The target is citrate lyase holo-[acyl-carrier protein] synthase from Globicatella, or possibly one domain of it.

Target sequence: MSNSQVFDGESVTLLEMLQAREERQELQRNIFLKAPQGTLLYITMNIPGEIKNSKILKRVFECELNSLQRKFSKETILTRFVSNKTGNEAYILLSINPVLLKKRLIKYEEESQLGRLLDLDVHYKNKENIFQISRTEIGYPPRKCFLCDNIAKECGRSRSHSLDDIRLYISKKVLNYLEENSN

Starting binder sequence: MDRDEAREVIRRILRRRFKEFGISEEEQRRIEEELIDYAIRVYEKEFYQGNIRPLSDVLRKYILKLRRRR

This is the structural model for those sequences.
Amino acid sequence: MSNSQVFDGESVTLLEMLQAREERQELQRNIFLKAPQGTLLYITMNIPGEIKNSKILKRVFECELNSLQRKFSKETILTRFVSNKTGNEAYILLSINPVLLKKRLIKYEEESQLGRLLDLDVHYKNKENIFQISRTEIGYPPRKCFLCDNIAKECGRSRSHSLDDIRLYISKKVLNYLEENSN
Amino acid sequence: MDRDEAREVIRRILRRRFKEFGISEEEQRRIEEELIDYAIRVYEKEFYQGNIRPLSDVLRKYILKLRRRR
Repeated sequence: MSNSQVFDGESVTLLEMLQAREERQELQRNIFLKAPQGTLLYITMNIPGEIKNSKILKRVFECELNSLQRKFSKETILTRFVSNKTGNEAYILLSINPVLLKKRLIKYEEESQLGRLLDLDVHYKNKENIFQISRTEIGYPPRKCFLCDNIAKECGRSRSHSLDDIRLYISKKVLNYLEENSN
Repeated sequence: MDRDEAREVIRRILRRRFKEFGISEEEQRRIEEELIDYAIRVYEKEFYQGNIRPLSDVLRKYILKLRRRR
């Protein structure tokens, strides 16, 4: 498998991503309408550029989703997986304290082969509002850049890395992951 | 084009959900075009870096800046 195979999916536009983002927010709202006391784990892949998905990226996502589902099987209320050209994402609704879940997920990210390729976001509903728990709210440093030790938000703003560099790094991580987990 | 359609998506979001941005309906109508202009510039610049952010995250600091003007 090669770099070109990891990024061989369909190209998406900004319009398509905006429409998908709106649909995802509606899905999150509907989940909390049915289960307002649950804690939502929202999983996405951090894929730069206009190619947001591929057969290889989907398989990597499915392997990680399966791993997370096994880890939290006793707390899981429901799971939903969405995969299309705008990317891979999953929703795991859990009966677990949001802060405890976030702490466990930070540990999972630190121990993961994929590092920070996946975003593991924790949402919960309080009264009429849906909140996301940040790392800094619970005493952890901000997430670091995927390629370096800088804070990820600041690294992206400064454009410290070219798209080709980021894609090469992702390709190496993803192909190594599949080699070790394809059995 | 895709830009004009993206602007219409953002406009619909603002008109439907202005309360989530902490603004009144009257305020939203007054500043809507400025908010759309800003959001498009941010999204066009950052689209290729990863996942795009929710519109509320993109606009939060900008709305605070607009409120400090006379």

All structures and binding outcomes here are computational predictions, and none has been measured.

## Mutant 1: positions 16, 19 and 20

Following substitution of the binder's arginine 16 to proline, lysine 19 to proline and glutamate 20 to valine, predicted binding is greatly reduced relative to the template (the best design so far, here the starting binder). No reliable complex emerges. The prolines probably disrupt helix 1, and valine cannot keep Glu20's salt bridge to target Arg29.

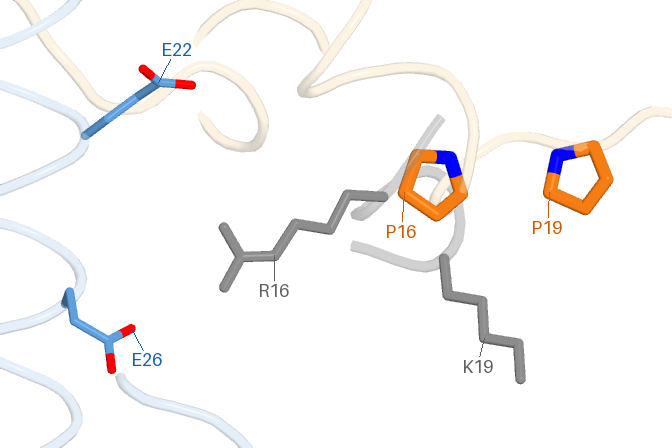
Arginine 16 and lysine 19 to proline near target Glu22 and Glu26, with old side chains gray, new ones orange and target residues blue. Here and below, any dashes link polar atoms that lie close in one sampled model; the description keeps to bonds found in a majority of the models.

## Mutant 2: positions 6 and 13

Against the template, changing alanine 6 to isoleucine and isoleucine 13 to arginine likely ties on binding. Ala6 only grazes target Leu15 and Leu18, and Ile6 finds no stable partner. Arg13 lies against target Glu22 as Ile13 does and adds a hydrogen bond to target Gln19, without evident benefit. The template stays.

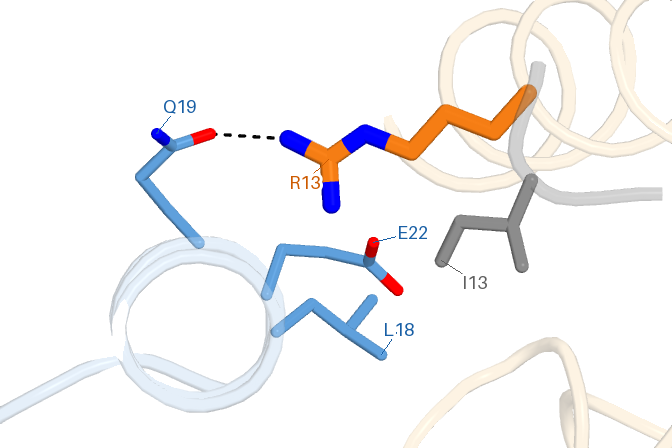
Isoleucine 13 to arginine, with target Leu18, Gln19 and Glu22.

## Mutant 3: positions 9, 17 and 50

For binding to the target, changing valine 9 to isoleucine, arginine 17 to tyrosine and glycine 50 to alanine is predicted to be highly detrimental. The binder cannot be placed with confidence. Tyrosine gives up Arg17's salt bridge to target Glu22, and alanine may perturb the loop where Gly50's backbone bonds to target Lys52, but the effects cannot be separated.

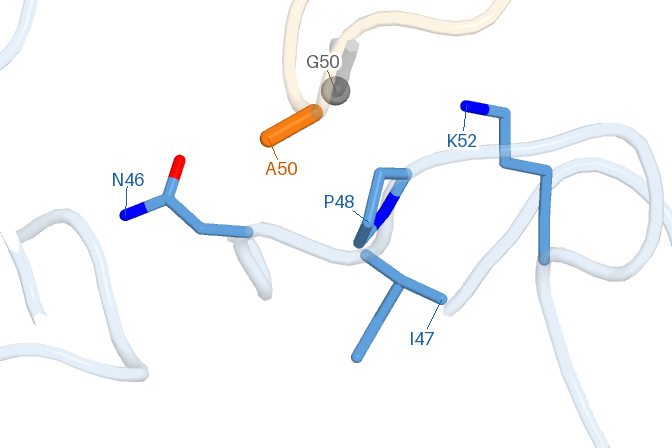
Glycine 50 to alanine, with target Asn46, Ile47, Pro48 and Lys52.

## Mutant 4: positions 20, 44 and 48

After changing glutamate 20 to lysine, glutamate 44 to proline and tyrosine 48 to asparagine, predicted binding drops sharply, leaving no trustworthy complex. Lys20 would face target Arg29 with a like charge. Pro44 probably distorts helix 2, and Asn48 offers less surface than the ring resting on target Gly49.

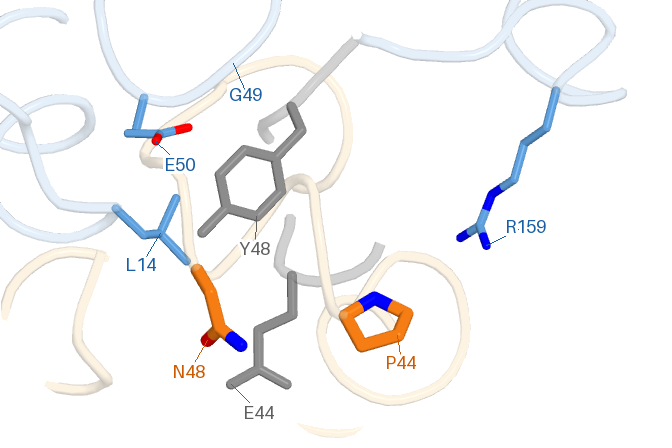
Tyrosine 48 to asparagine and glutamate 44 to proline, laid onto the earlier design's pose, with target Leu14, Gly49, Glu50 and Arg159.

## Mutant 5: positions 6, 9 and 49

The mutant with alanine 6 to isoleucine, valine 9 to isoleucine and glutamine 49 to tyrosine likely binds about as well as the template. Ile6 now meets target Leu14, Leu15 and Leu18, and Ile9 meets target Leu15 and Gln19. Tyr49 keeps glutamine's contact with target Gly156 and reaches Arg159 and Ile166. However, binder Ile10 loses target Leu18, so the added bulk may mostly redistribute packing. The template stays.

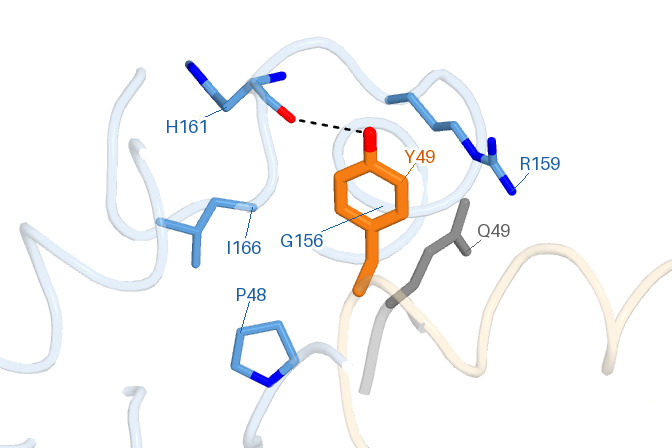
Glutamine 49 to tyrosine, with target Gly156, Arg159 and Ile166.

## Mutant 6: positions 13, 17 and 44

Changing isoleucine 13 to alanine, arginine 17 to glutamate and glutamate 44 to tyrosine is predicted to be very damaging to binding. No dependable binding mode is found. In the template, Ile13 and Arg17 both engage target Glu22, so shrinking one and reversing the other's charge may contribute. Glu44 merely brushes target Leu14, and the tyrosine's role is unknown.

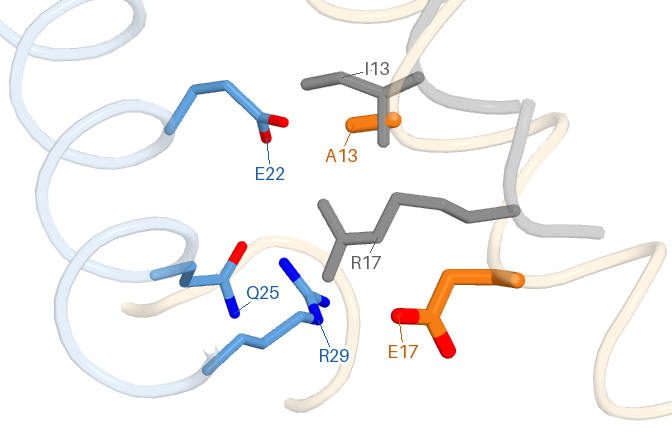
Arginine 17 to glutamate and isoleucine 13 to alanine, laid onto the earlier design's pose, with target Glu22, Gln25 and Arg29.

## Mutant 7: positions 13, 47 and 52

Following isoleucine 13 to arginine, phenylalanine 47 to tryptophan and isoleucine 52 to valine, modelled binding is far weaker, with no credible placement. Arg13 is tolerated in mutant 2, which points toward the other substitutions. Phe47 nestles among target Val12, Thr13, Leu14, Met17, Glu50 and Lys52, where tryptophan may be too large. Valine may cover target Met17 and Leu18 less well than Ile52.

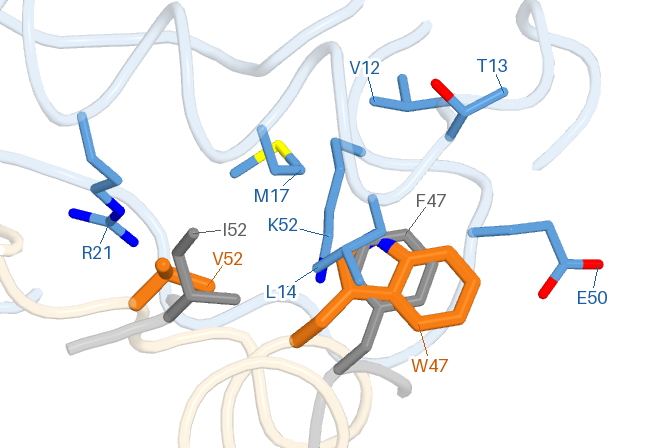
Phenylalanine 47 to tryptophan and isoleucine 52 to valine, with target Val12, Leu14, Met17 and Lys52.

## Mutant 8: positions 10, 48 and 52

Against the template, isoleucine 10 to valine, tyrosine 48 to glutamate and isoleucine 52 to arginine likely lose heavily on binding. The complex cannot be modelled reliably. Binder Ile10 and Ile52 both touch target Leu18, so shortening one and charging the other plausibly spoils a hydrophobic patch. Glu48 also removes the ring over target Gly49.

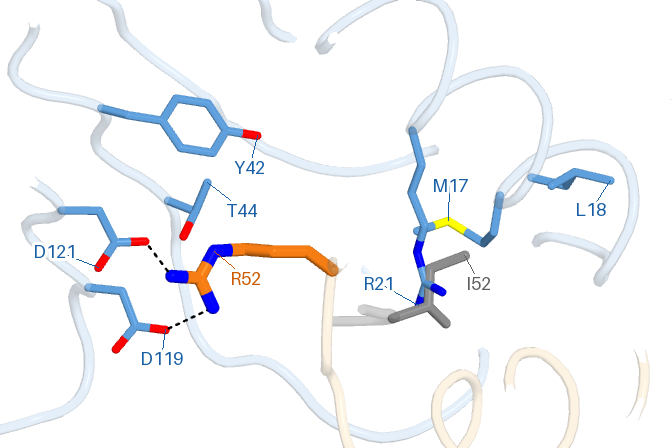
Isoleucine 52 to arginine, with target Met17, Leu18, Arg21 and Asp119.

## Mutant 9: positions 17 and 47

For binding to the target, arginine 17 to glutamate with phenylalanine 47 to isoleucine is predicted to be roughly neutral. Glu17 loses the bonds to target Glu22 and Gln25, but also arginine's unfavorable proximity to target Arg29. Ile47 retains the backbone hydrogen bond to target Lys52 without the ring's broad packing, while binder Ala6 gains target Leu15. The contacts don't explain why these losses cost so little, but neither original side chain seems indispensable. The template stays.

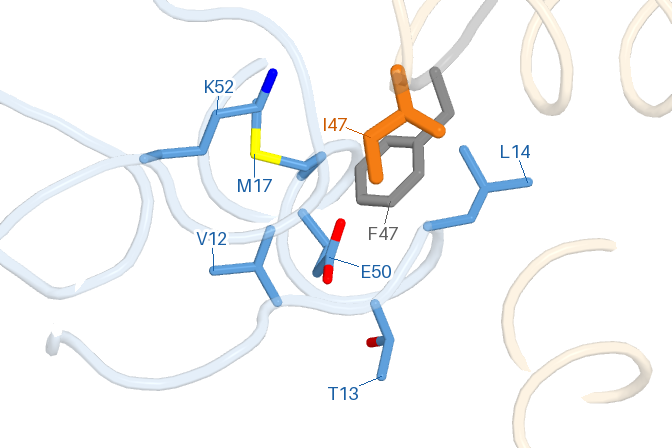
Phenylalanine 47 to isoleucine, with target Val12, Leu14, Met17 and Lys52.

## Mutant 10: positions 2, 5 and 16

After aspartate 2 to serine, glutamate 5 to lysine and arginine 16 to lysine, predicted binding is essentially unaltered. Ser2 skims target Thr13 and Leu15 as aspartate does, and Lys16 gives up only a faint contact with target Glu22. Lys5 leans on target Leu15 like Glu5, suggesting that charge matters little to this contact. The template stays.

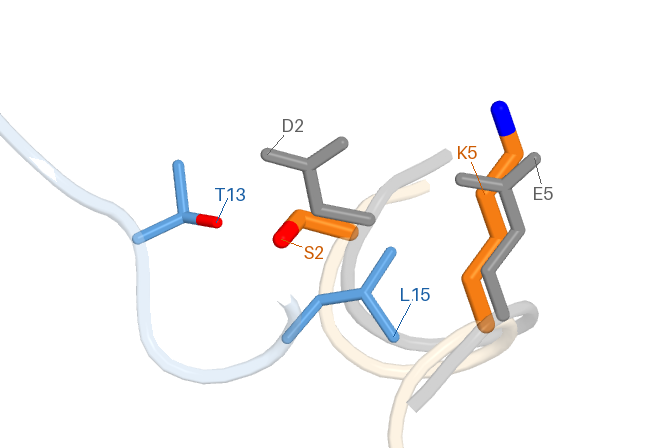
Glutamate 5 to lysine and aspartate 2 to serine, with target Thr13 and Leu15.

## Mutant 11: positions 10, 17 and 47

The mutant with isoleucine 10 to alanine, arginine 17 to glutamate and phenylalanine 47 to glutamate likely falls far behind the template, and yields no convincing complex. Mutant 9 tolerates Glu17, so the likelier causes are lost packing on target Leu18 from Ala10 and a negative charge at position 47, beside target Leu14, Met17 and Glu50.

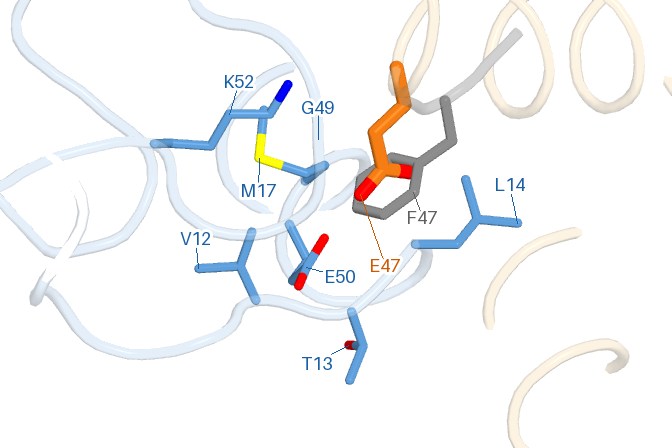
Phenylalanine 47 to glutamate, with target Leu14, Met17, Glu50 and Lys52.

## Mutant 12: positions 48 and 57

Changing tyrosine 48 to methionine and aspartate 57 to arginine is predicted to be highly beneficial for binding. Met48 preserves both the backbone hydrogen bond and the packing with target Gly49. In helix 3, where Asp57 has no stable partner, the longer Arg57 hydrogen-bonds to target Gln132. Binder Asn51 also gains hydrogen bonds to target Asn46 and Asp119. The loop may be better seated, though neither substitution can be credited alone. This mutant becomes the template.

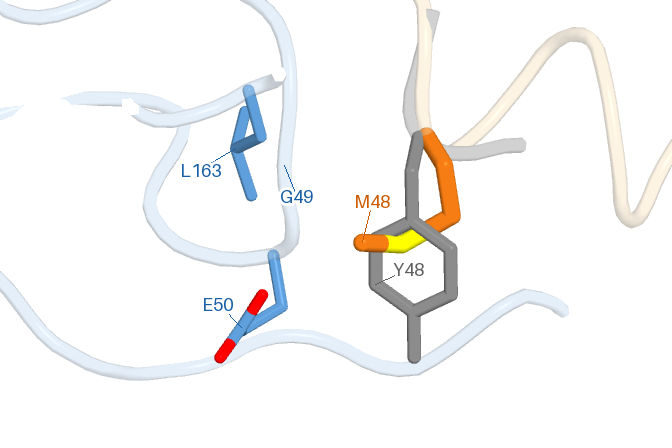
Tyrosine 48 to methionine, with target Gly49, Glu50 and Leu163.

## Mutant 13: positions 9, 20 and 43

Following valine 9 to isoleucine, glutamate 20 to arginine and tyrosine 43 to phenylalanine, predicted binding is reduced. Ile9 settles against target Leu15 and Gln19, and Phe43 keeps tyrosine's contacts with target Leu14 and Leu18. The visible losses are electrostatic: Arg20 cannot pair with target Arg29, and binder Arg17 loses its salt bridge to target Glu22. These plausibly explain the decline, and the template stays.

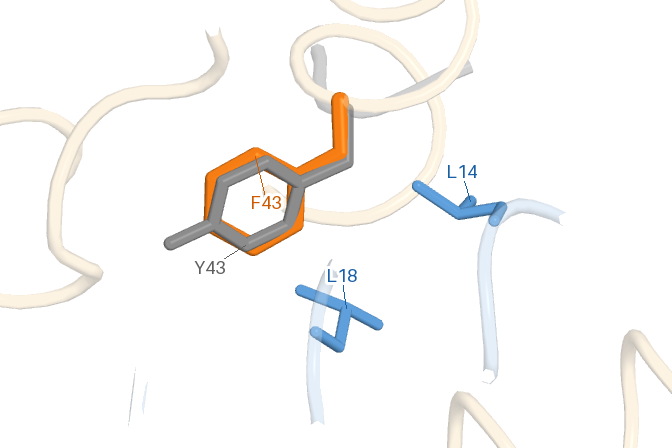
Tyrosine 43 to phenylalanine, with target Leu14 and Leu18.

## Mutant 14: positions 45, 48 and 53

Against the template, lysine 45 to arginine, methionine 48 to isoleucine and arginine 53 to serine likely lose on binding. Arg45 drops a faint contact with target Gly156 and Arg157, and position 53 still only grazes target Arg21. Ile48 keeps the backbone bond to target Gly49 but no longer rests on it. A short, branched side chain may lack the reach of methionine or tyrosine. The template stays.

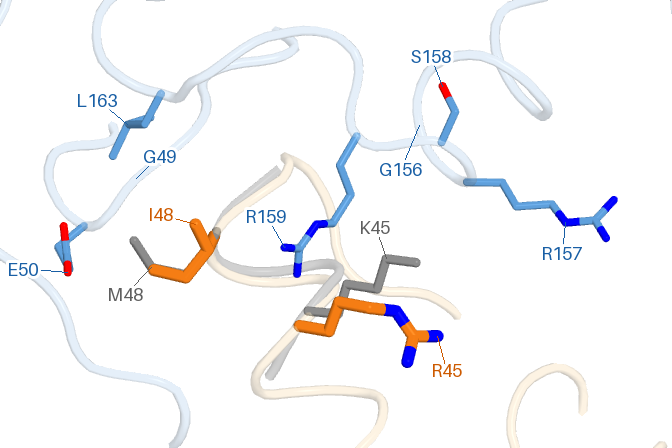
Methionine 48 to isoleucine and lysine 45 to arginine, with target Gly49, Gly156 and Arg157.

## Mutant 15: positions 50 and 61

For binding to the target, glycine 50 to phenylalanine with lysine 61 to leucine is predicted to be strongly detrimental. Position 61 makes no lasting contact either way. Phe50 keeps the backbone bond to target Lys52 and reaches target Leu147, but binder Gln49 loses target Gly156 and binder Asn51 loses its hydrogen bond to target Thr44. The rigid ring may displace its neighbors.

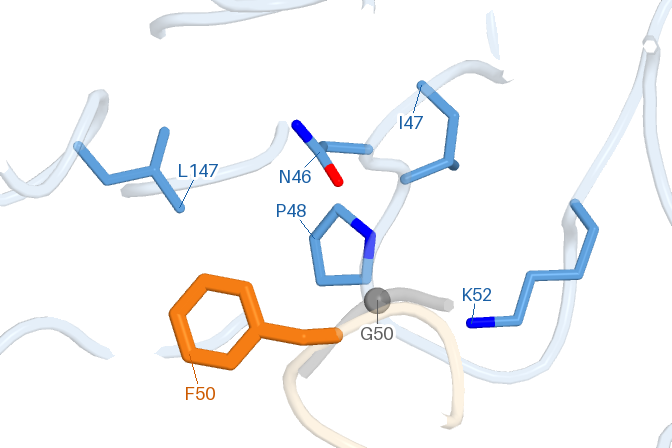
Glycine 50 to phenylalanine, with target Asn46, Pro48, Lys52 and Leu147.

## Mutant 16: positions 44 and 51

After glutamate 44 to arginine and asparagine 51 to glutamate, modelled binding is weaker. Position 44 still just brushes target Leu14. Glu51 keeps the backbone bond to target Asn46 and gains a salt bridge to target Arg24, but forfeits asparagine's hydrogen bonds to target Thr44, Met45 and Asp119. Unlike an amide, a carboxylate cannot donate hydrogen bonds, which probably makes this a poor trade.

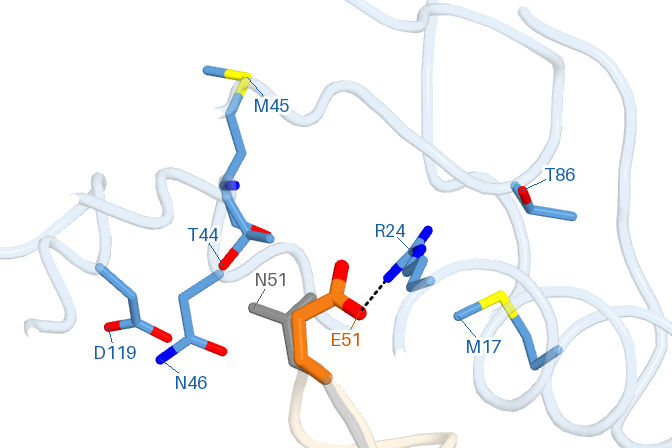
Asparagine 51 to glutamate, with target Arg24, Thr44, Met45, Asn46 and Asp119.

## Mutant 17: positions 5, 9 and 50

The mutant with glutamate 5 to tyrosine, valine 9 to tyrosine and glycine 50 to glutamine likely ties with the template. Tyr5 stays on target Leu15, Tyr9 spreads across target Leu15, Leu18, Gln19 and Glu22, and Gln50 keeps the backbone bond to target Lys52. Meanwhile, binder Arg17, Gln49 and Asn51 lose contacts with target Gln25, Gly156 and Thr44, respectively. Gains on helix 1 may offset those losses, so glycine is not strictly required. The template stays.

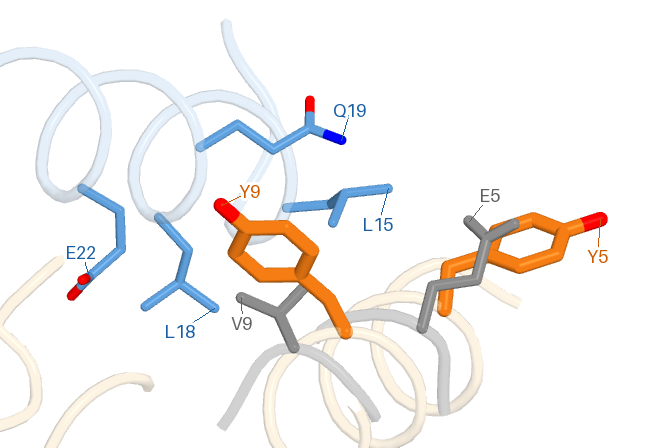
Valine 9 and glutamate 5 to tyrosine, with target Leu15, Leu18, Gln19 and Glu22.

## Mutant 18: positions 13, 52 and 56

Changing isoleucine 13 to asparagine, isoleucine 52 to leucine and serine 56 to glutamate is predicted to benefit binding. Asn13 trades packing on target Glu22 for a hydrogen bond to target Gln25. Binder Arg17 lets go of both those residues, and binder Arg12 pairs with target Glu22 instead. Leu52 keeps target Leu18 and swaps target Met17 for Leu14, while position 56 stays out of contact. Binder Asp2 and Val9 gain packing on target Leu15 and Leu18, although binder Pro54 loses target Arg21. The improvement may reflect this overall resettling, and the mutant becomes the template.

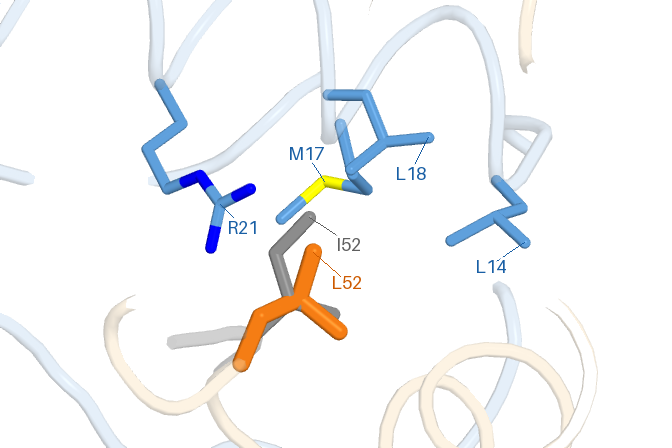
Isoleucine 52 to leucine, with target Leu14, Met17, Leu18 and Arg21.

## The final design and the target's preferences

The best design is mutant 18, carrying Asn13, Met48, Leu52, Glu56 and Arg57. Its interface is modelled with confidence, and it is predicted to bind far better than the starting binder.

Final binder sequence: MDRDEAREVIRRNLRRRFKEFGISEEEQRRIEEELIDYAIRVYEKEFMQGNLRPLERVLRKYILKLRRRR

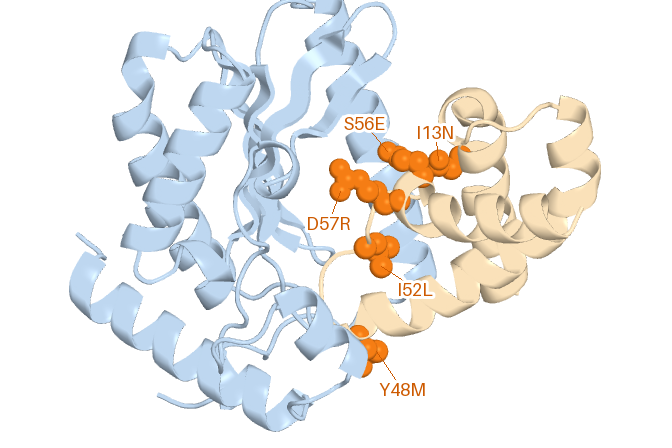
The whole final complex, with the target pale blue, the binder pale orange and side chains that differ from the start as orange spheres.

The predictions favor hydrophobic cover for target Leu14 and Leu18, supplied by binder Val9, Ile10, Tyr43 and Leu52. Binder position 47 suits phenylalanine, with isoleucine tolerated in one combination. Position 48 seems to need a side chain long enough to lie over target Gly49, with methionine appearing in the best designs.

They also favor preserving the polar network from the end of helix 2 into the loop. Binder positions 47, 48 and 50 make backbone bonds to target Lys52 and Gly49, Gln49 meets target Gly156, and Asn51 bonds to target Thr44, Asn46 and Asp119. On helix 1, the best design offers arginines at 12 and 16 to target Glu22 and an amide at 13 to target Gln25. Arg57 is worth keeping alongside Met48. So is Glu20, since every mutant replacing it fares worse, although its salt bridge is not evident in the final model.

With the caveat that substitutions always come in groups, the predictions argue against prolines in the helices, smaller side chains at 10 or 52, charge at 47 or 52, a ring at 50 and a carboxylate at 51. Extra bulk at 5, 6, 9 or 49 can add contacts, but brings no net gain in predicted binding in these combinations.